Engineer: The target is a YcfA-like protein: MSNIPAVTGKKMISALKKAGFIVARVKGSHHFLIHSDGRRTVIPVHGKETIGKGLFAQILRDCELTVNEFIDLL

The starting nanobody, numbered sequentially, is: EVQLVESGGGVVQPGGSLRLSCAASGFTVEYTILYWYRQAAGIERELIARIGSFGSTDYVDSVKGRFTISRDNSENTMYLQMNSLRAEDTGLYYCAKNRAIDWDEEITIWGQGTLVTVSS

Predicted structure:
Amino acid sequence: MSNIPAVTGKKMISALKKAGFIVARVKGSHHFLIHSDGRRTVIPVHGKETIGKGLFAQILRDCELTVNEFIDLL
Amino acid sequence: EVQLVESGGGVVQPGGSLRLSCAASGFTVEYTILYWYRQAAGIERELIARIGSFGSTDYVDSVKGRFTISRDNSENTMYLQMNSLRAEDTGLYYCAKNRAIDWDEEITIWGQGTLVTVSS
Repeated sequence: MSNIPAVTGKKMISALKKAGFIVARVKGSHHFLIHSDGRRTVIPVHGKETIGKGLFAQILRDCELTVNEFIDLL
Repeated sequence: EVQLVESGGGVVQPGGSLRLSCAASGFTVEYTILYWYRQAAGIERELIARIGSFGSTDYVDSVKGRFTISRDNSENTMYLQMNSLRAEDTGLYYCAKNRAIDWDEEITIWGQGTLVTVSS
């Protein structure tokens, strides 16, 4: 069983910025992040609501990060 | 101005070793996915090694166990340690990085290449 953290979109964006992602565009609640090496993902920000597990996994796949690597960015 | 500059190529005998360097400028190598490719005469460029954001590595079968990709964040440089070199390893070696052009398009940024010749 993986130890998936409960994180908001805002906190997830903050963590990914430490790994070199930047917010390229915001459309509604959707924050579009890119890395200079071509990786891209979309993170919804809904106040204090945490990212669902399925979306969390997809975002990590987009970013090519493991859960443990992501936790190290928190 | 994103740039990648390879160095360390040369002529070695079969069974020898070389270490290639890829000096990066205009971005940091930390947390950046980076690649080594090679190109033998008459063949398209071949991906041979990849290093991930946190240092995980992947290799094509033909170089596994002989080549090691690594990076040094303090020198902003990536390396390829090549051991047990064979004649078939002869070619131009390029370091590479992808860059997003648009949301769903990307290009590859290449260095100019460094020549490795394995001959007796």

Analyst: All structures and binding effects here come from computed models of the complex, not from measurements.

Engineer: The binder's Tyr31, in CDR1, rests against target Ala19 and hydrogen-bonds through its backbone to target His35 and Arg39. Which way does affinity move with Y31F?

Analyst: Predicted affinity stays about level, so Tyr31 remains. Phenylalanine keeps those contacts, suggesting the hydroxyl is dispensable, though binder Glu105 loses its backbone hydrogen bond to target Arg40.

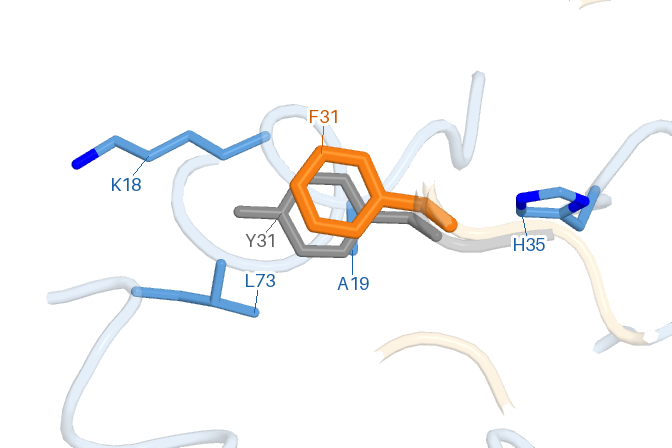
Y31F, with the old side chain gray, the new one orange, and target Lys18, Ala19, His35 and Leu73 blue. These views use one predicted model apiece and draw its polar contacts as dashes; the text goes by what most predictions agree on, which may be fewer bonds.

Engineer: Lys97 in CDR3 lies against target Ser36 and hydrogen-bonds to its backbone. Is the K97R mutant a worse binder than the best design so far?

Analyst: Yes, it is predicted to bind worse and is dropped. The model cannot place it reliably. Since the charge is unchanged, arginine's bulkier tip may be the difficulty.

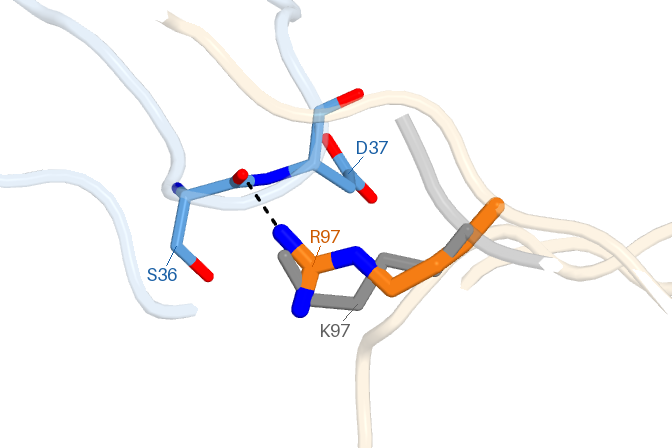
K97R beside target Ser36 and Asp37.

Engineer: Asp102 in CDR3 makes a backbone hydrogen bond to target Arg40. Is D102Q bad news for binding?

Analyst: Neither good nor bad, by the prediction, and it is not kept. Glutamine only grazes Arg40, so that bond seems to matter little by itself.

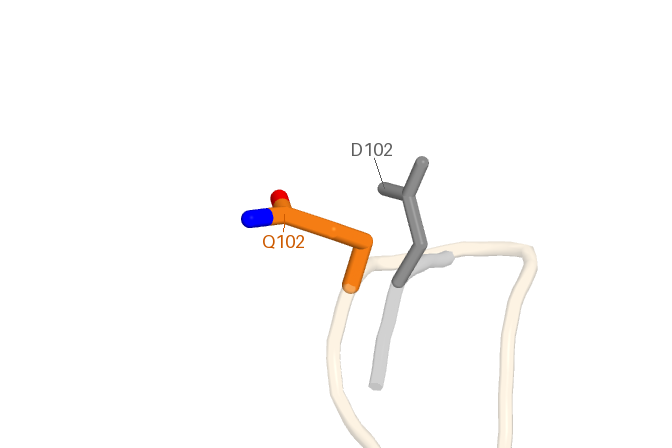
D102Q, with no target residue near enough to draw.

Engineer: Does reversing that aspartate's charge with D102K strengthen binding?

Analyst: No, modelled binding is about the same, and Asp102 stays. Lysine also scarcely reaches target Arg40. Negative, neutral and positive side chains fare alike, probably because they lie outside the interface.

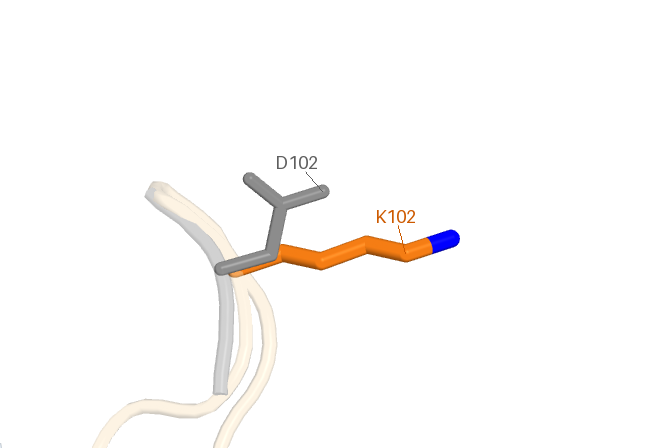
D102K, with no target residue within drawing range.

Engineer: Phe54 in CDR2 sits against target Leu65, Glu69 and Leu73. Does F54N reduce affinity?

Analyst: Yes, predicted affinity falls sharply, and the substitution is rejected. No dependable binding arrangement emerges. Small, polar asparagine is probably a poor cover for those leucines.

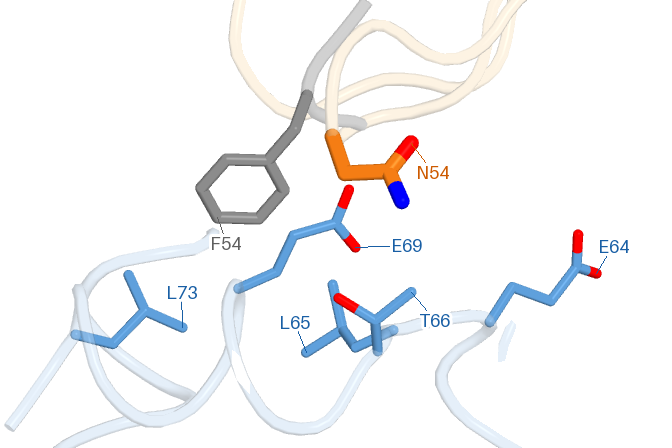
F54N overlaid on the earlier pose, near target Leu65, Glu69 and Leu73.

Engineer: Which way does affinity move with F54L, against the same patch?

Analyst: It hardly moves in the prediction, so Phe54 stays. Leucine contacts the same target residues, suggesting that hydrophobic character matters more than an aromatic ring.

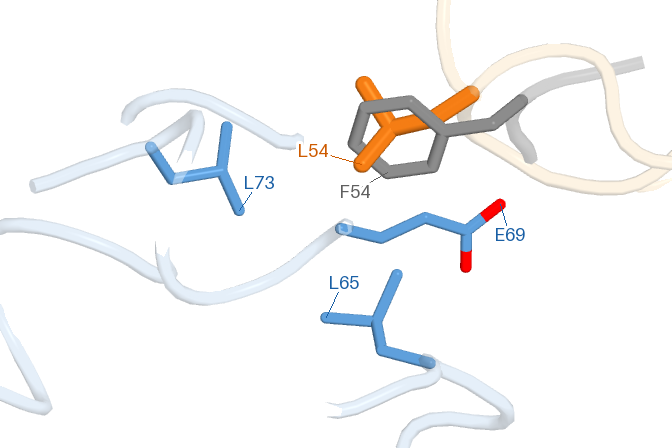
F54L facing target Leu65, Glu69 and Leu73.

Engineer: Glu105 in CDR3 bonds to target Arg40 through its backbone. Is the E105Y mutant a worse binder?

Analyst: No, it is expected to bind about as well, and Glu105 remains. Tyrosine merely brushes Arg40, so neither the charge nor that bond appears essential.

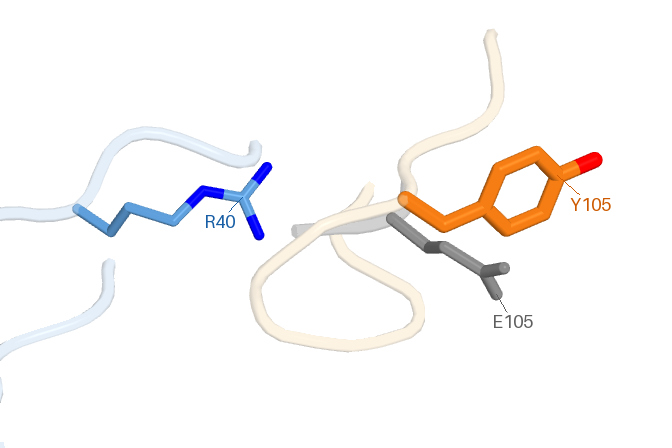
E105Y next to target Arg40.

Engineer: Ser53 in CDR2 hydrogen-bonds to target Arg39. Is S53D bad news for binding?

Analyst: Yes, very bad news for predicted binding, so serine stays. The mutant has no trustworthy modelled placement. Aspartate might seem a natural partner for arginine, but it may be crowded here or repelled by nearby target Asp37 and Glu64.

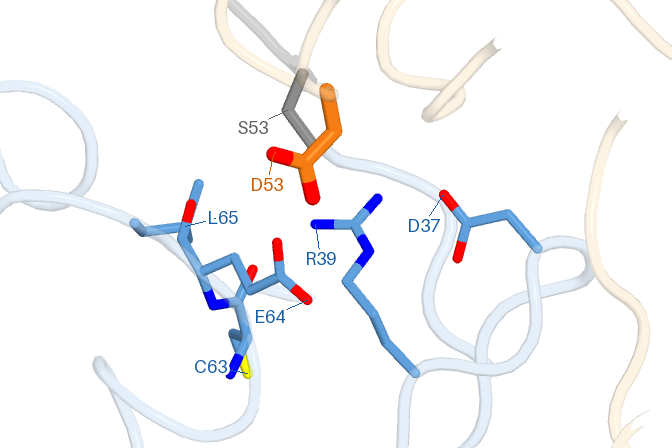
S53D overlaid on the earlier pose, near target Asp37, Arg39 and Glu64.

Engineer: Arg99 in CDR3 only skims target Ser36, Asp37 and Gly38. Does R99Q strengthen binding?

Analyst: Yes, computed binding strengthens, making this the best design so far. Glutamine just grazes Ser36, but binder Ala100 gains a backbone-to-backbone hydrogen bond with it. Removing arginine may let CDR3 settle against this loop, although binder Ile33 and Trp103 lose some packing.

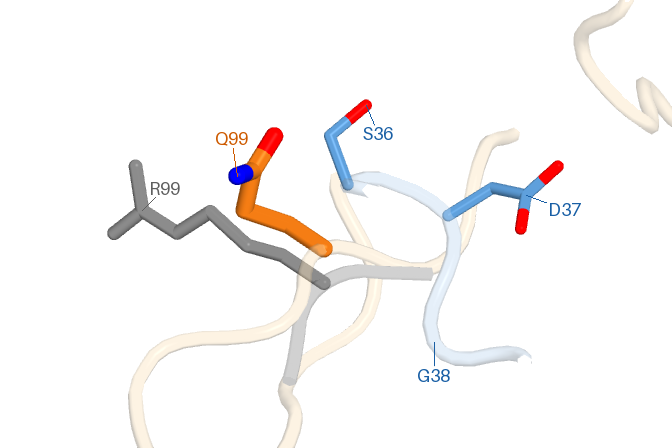
R99Q alongside target Ser36, Asp37 and Gly38.

Engineer: Glu106 in CDR3 forms a salt bridge with target Arg40. Does adding E106T reduce affinity?

Analyst: No, it raises predicted affinity and is carried forward. Threonine hydrogen-bonds to Arg40 instead, while binder Lys97 loses its bond to target Ser36. These contacts do not explain the gain.

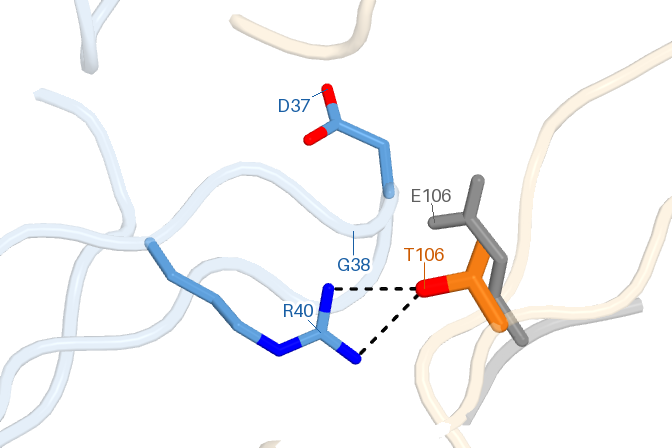
E106T near target Asp37, Gly38 and Arg40.

Engineer: Asp104 in CDR3 hardly meets target Arg40. Which way does affinity move with D104P?

Analyst: Downward in the prediction, so Asp104 stays. Proline makes a backbone hydrogen bond to Arg40 and binder Lys97 regains its bond, but binder Asp102 and Trp103 lose theirs to Arg40. Proline's rigid ring may bend CDR3 unfavorably.

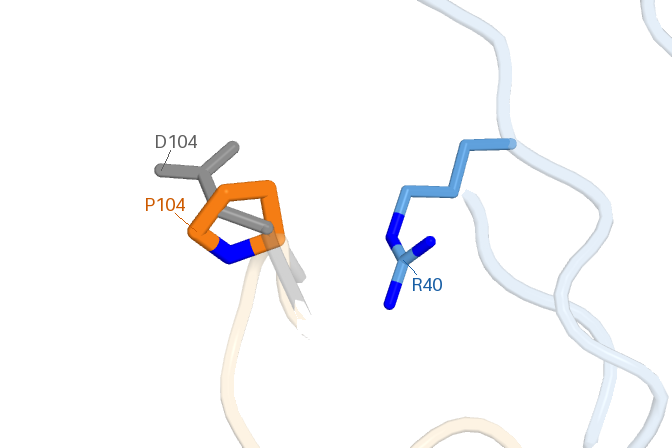
D104P beside target Arg40.

Engineer: Ser56 in CDR2 has no consistent contact with the target. Is the S56R mutant worse than the best design so far?

Analyst: No, it is predicted to bind better and takes its place. Arginine forms a salt bridge with target Glu69, lies along Thr66 and hydrogen-bonds to the Glu64 backbone. Its length and charge probably engage an acidic surface beyond serine's reach.

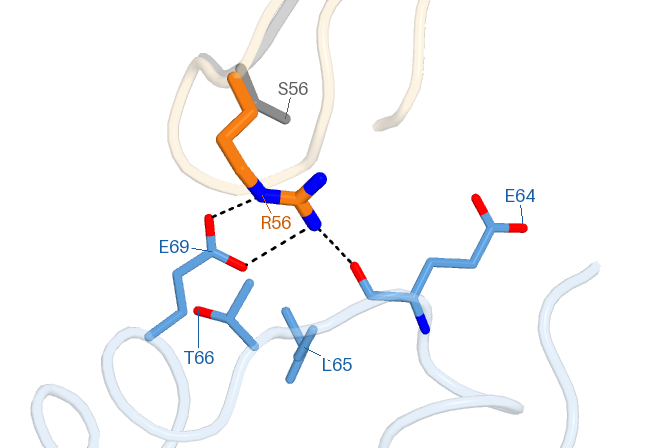
S56R with target Glu64, Leu65, Thr66 and Glu69.

Engineer: Ala100 in CDR3 touches target Ile34 and Ser36, sharing a backbone hydrogen bond with the latter. Is A100Y bad news for binding?

Analyst: No, the prediction is good news, and the substitution is kept. Tyrosine preserves those contacts and extends to target Arg40, so covering more surface may help. Elsewhere, binder Lys97 regains its bond to Ser36, while binder Glu105 loses its bond to Arg40.

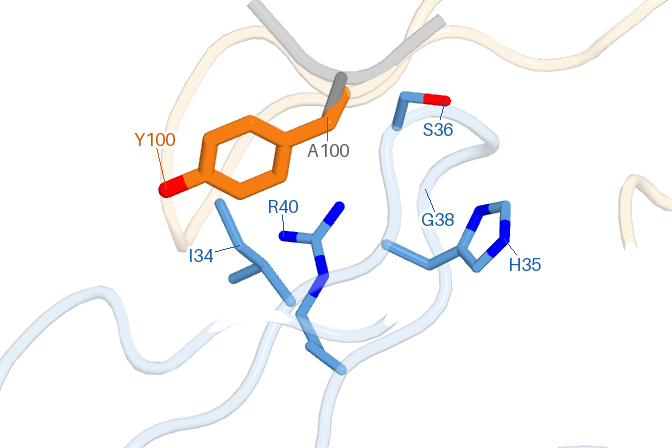
A100Y near target Ile34, Ser36 and Arg40.

Engineer: Asn98 in CDR3 lightly brushes target Ser36, Asp37 and Gly38. Does N98R strengthen binding?

Analyst: No, expected binding is about the same, so Asn98 remains. Arginine only skims Ser36 and Asp37, without a salt bridge. Binder Tyr100, Asp102 and Thr106 lose contacts with target Arg40, at no evident cost.

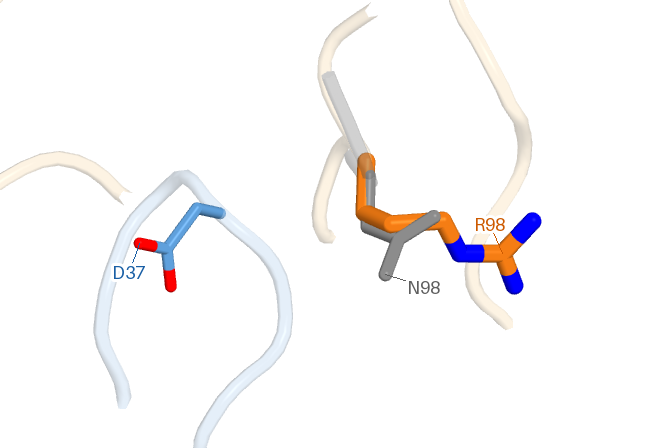
N98R next to target Asp37.

Engineer: Binder Phe54 still rests on target Leu65, Glu69 and Leu73. Does F54L reduce affinity in the present design?

Analyst: No, it raises modelled affinity and is adopted. Leucine touches Glu69 and Leu73 but not Leu65, which does not explain the gain. The same substitution is neutral in the starting design, so its effect probably depends on the intervening changes, perhaps nearby binder Arg56.

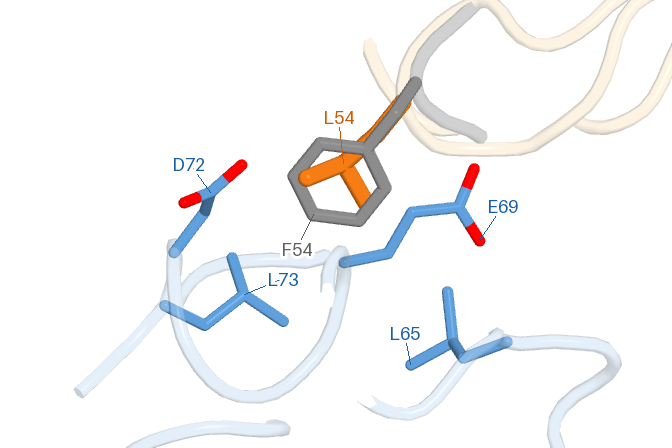
F54L facing target Leu65, Glu69, Asp72 and Leu73.

Engineer: Arg50 in CDR2 forms a salt bridge with target Glu64. Which way does affinity move with R50Y?

Analyst: Steeply downward in the prediction, so Arg50 stays. The model finds no convincing way to seat the mutant. Tyrosine cannot replace the charge pairing, and its ring may fit poorly.

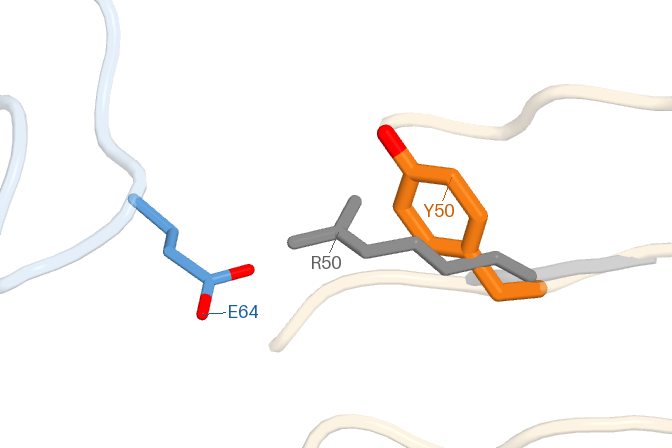
R50Y overlaid on the earlier pose, beside target Glu64.

Engineer: Which design is best overall?

Analyst: The one combining R99Q, E106T, S56R, A100Y and F54L, which is predicted to bind far better than the start: EVQLVESGGGVVQPGGSLRLSCAASGFTVEYTILYWYRQAAGIERELIARIGSLGRTDYVDSVKGRFTISRDNSENTMYLQMNSLRAEDTGLYYCAKNQYIDWDETITIWGQGTLVTVSS

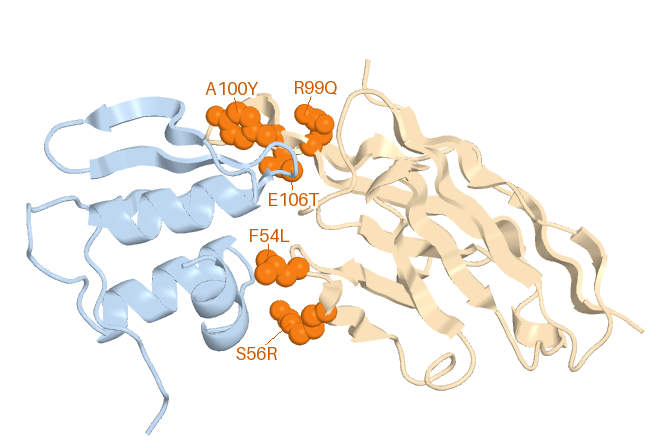
The final complex, with the target pale blue, the binder pale orange and the changed side chains as orange spheres.

Engineer: What does this target want from a binder?

Analyst: In CDR2, the predictions favor arginines at 50 and 56 to pair with target Glu64 and Glu69, a small neutral serine at 53 for target Arg39, and a hydrophobic residue at 54, preferably leucine in the final context, against target Leu73.

In CDR3, they favor Lys97, Gln99 and an aromatic Tyr100 around target Ser36, with polar Thr106 meeting target Arg40. Binder Trp103 covers target Phe32, Ile34 and Val42, and CDR1 supplies backbone hydrogen bonds, though Trp103, Thr32 and Ile33 of the binder are never varied. Binder positions 31, 98, 102 and 105 tolerate the substitutions tried.

The predictions most strongly disfavor asparagine at 54, aspartate at 53 and tyrosine at 50, and also weigh against arginine at 97 and proline at 104.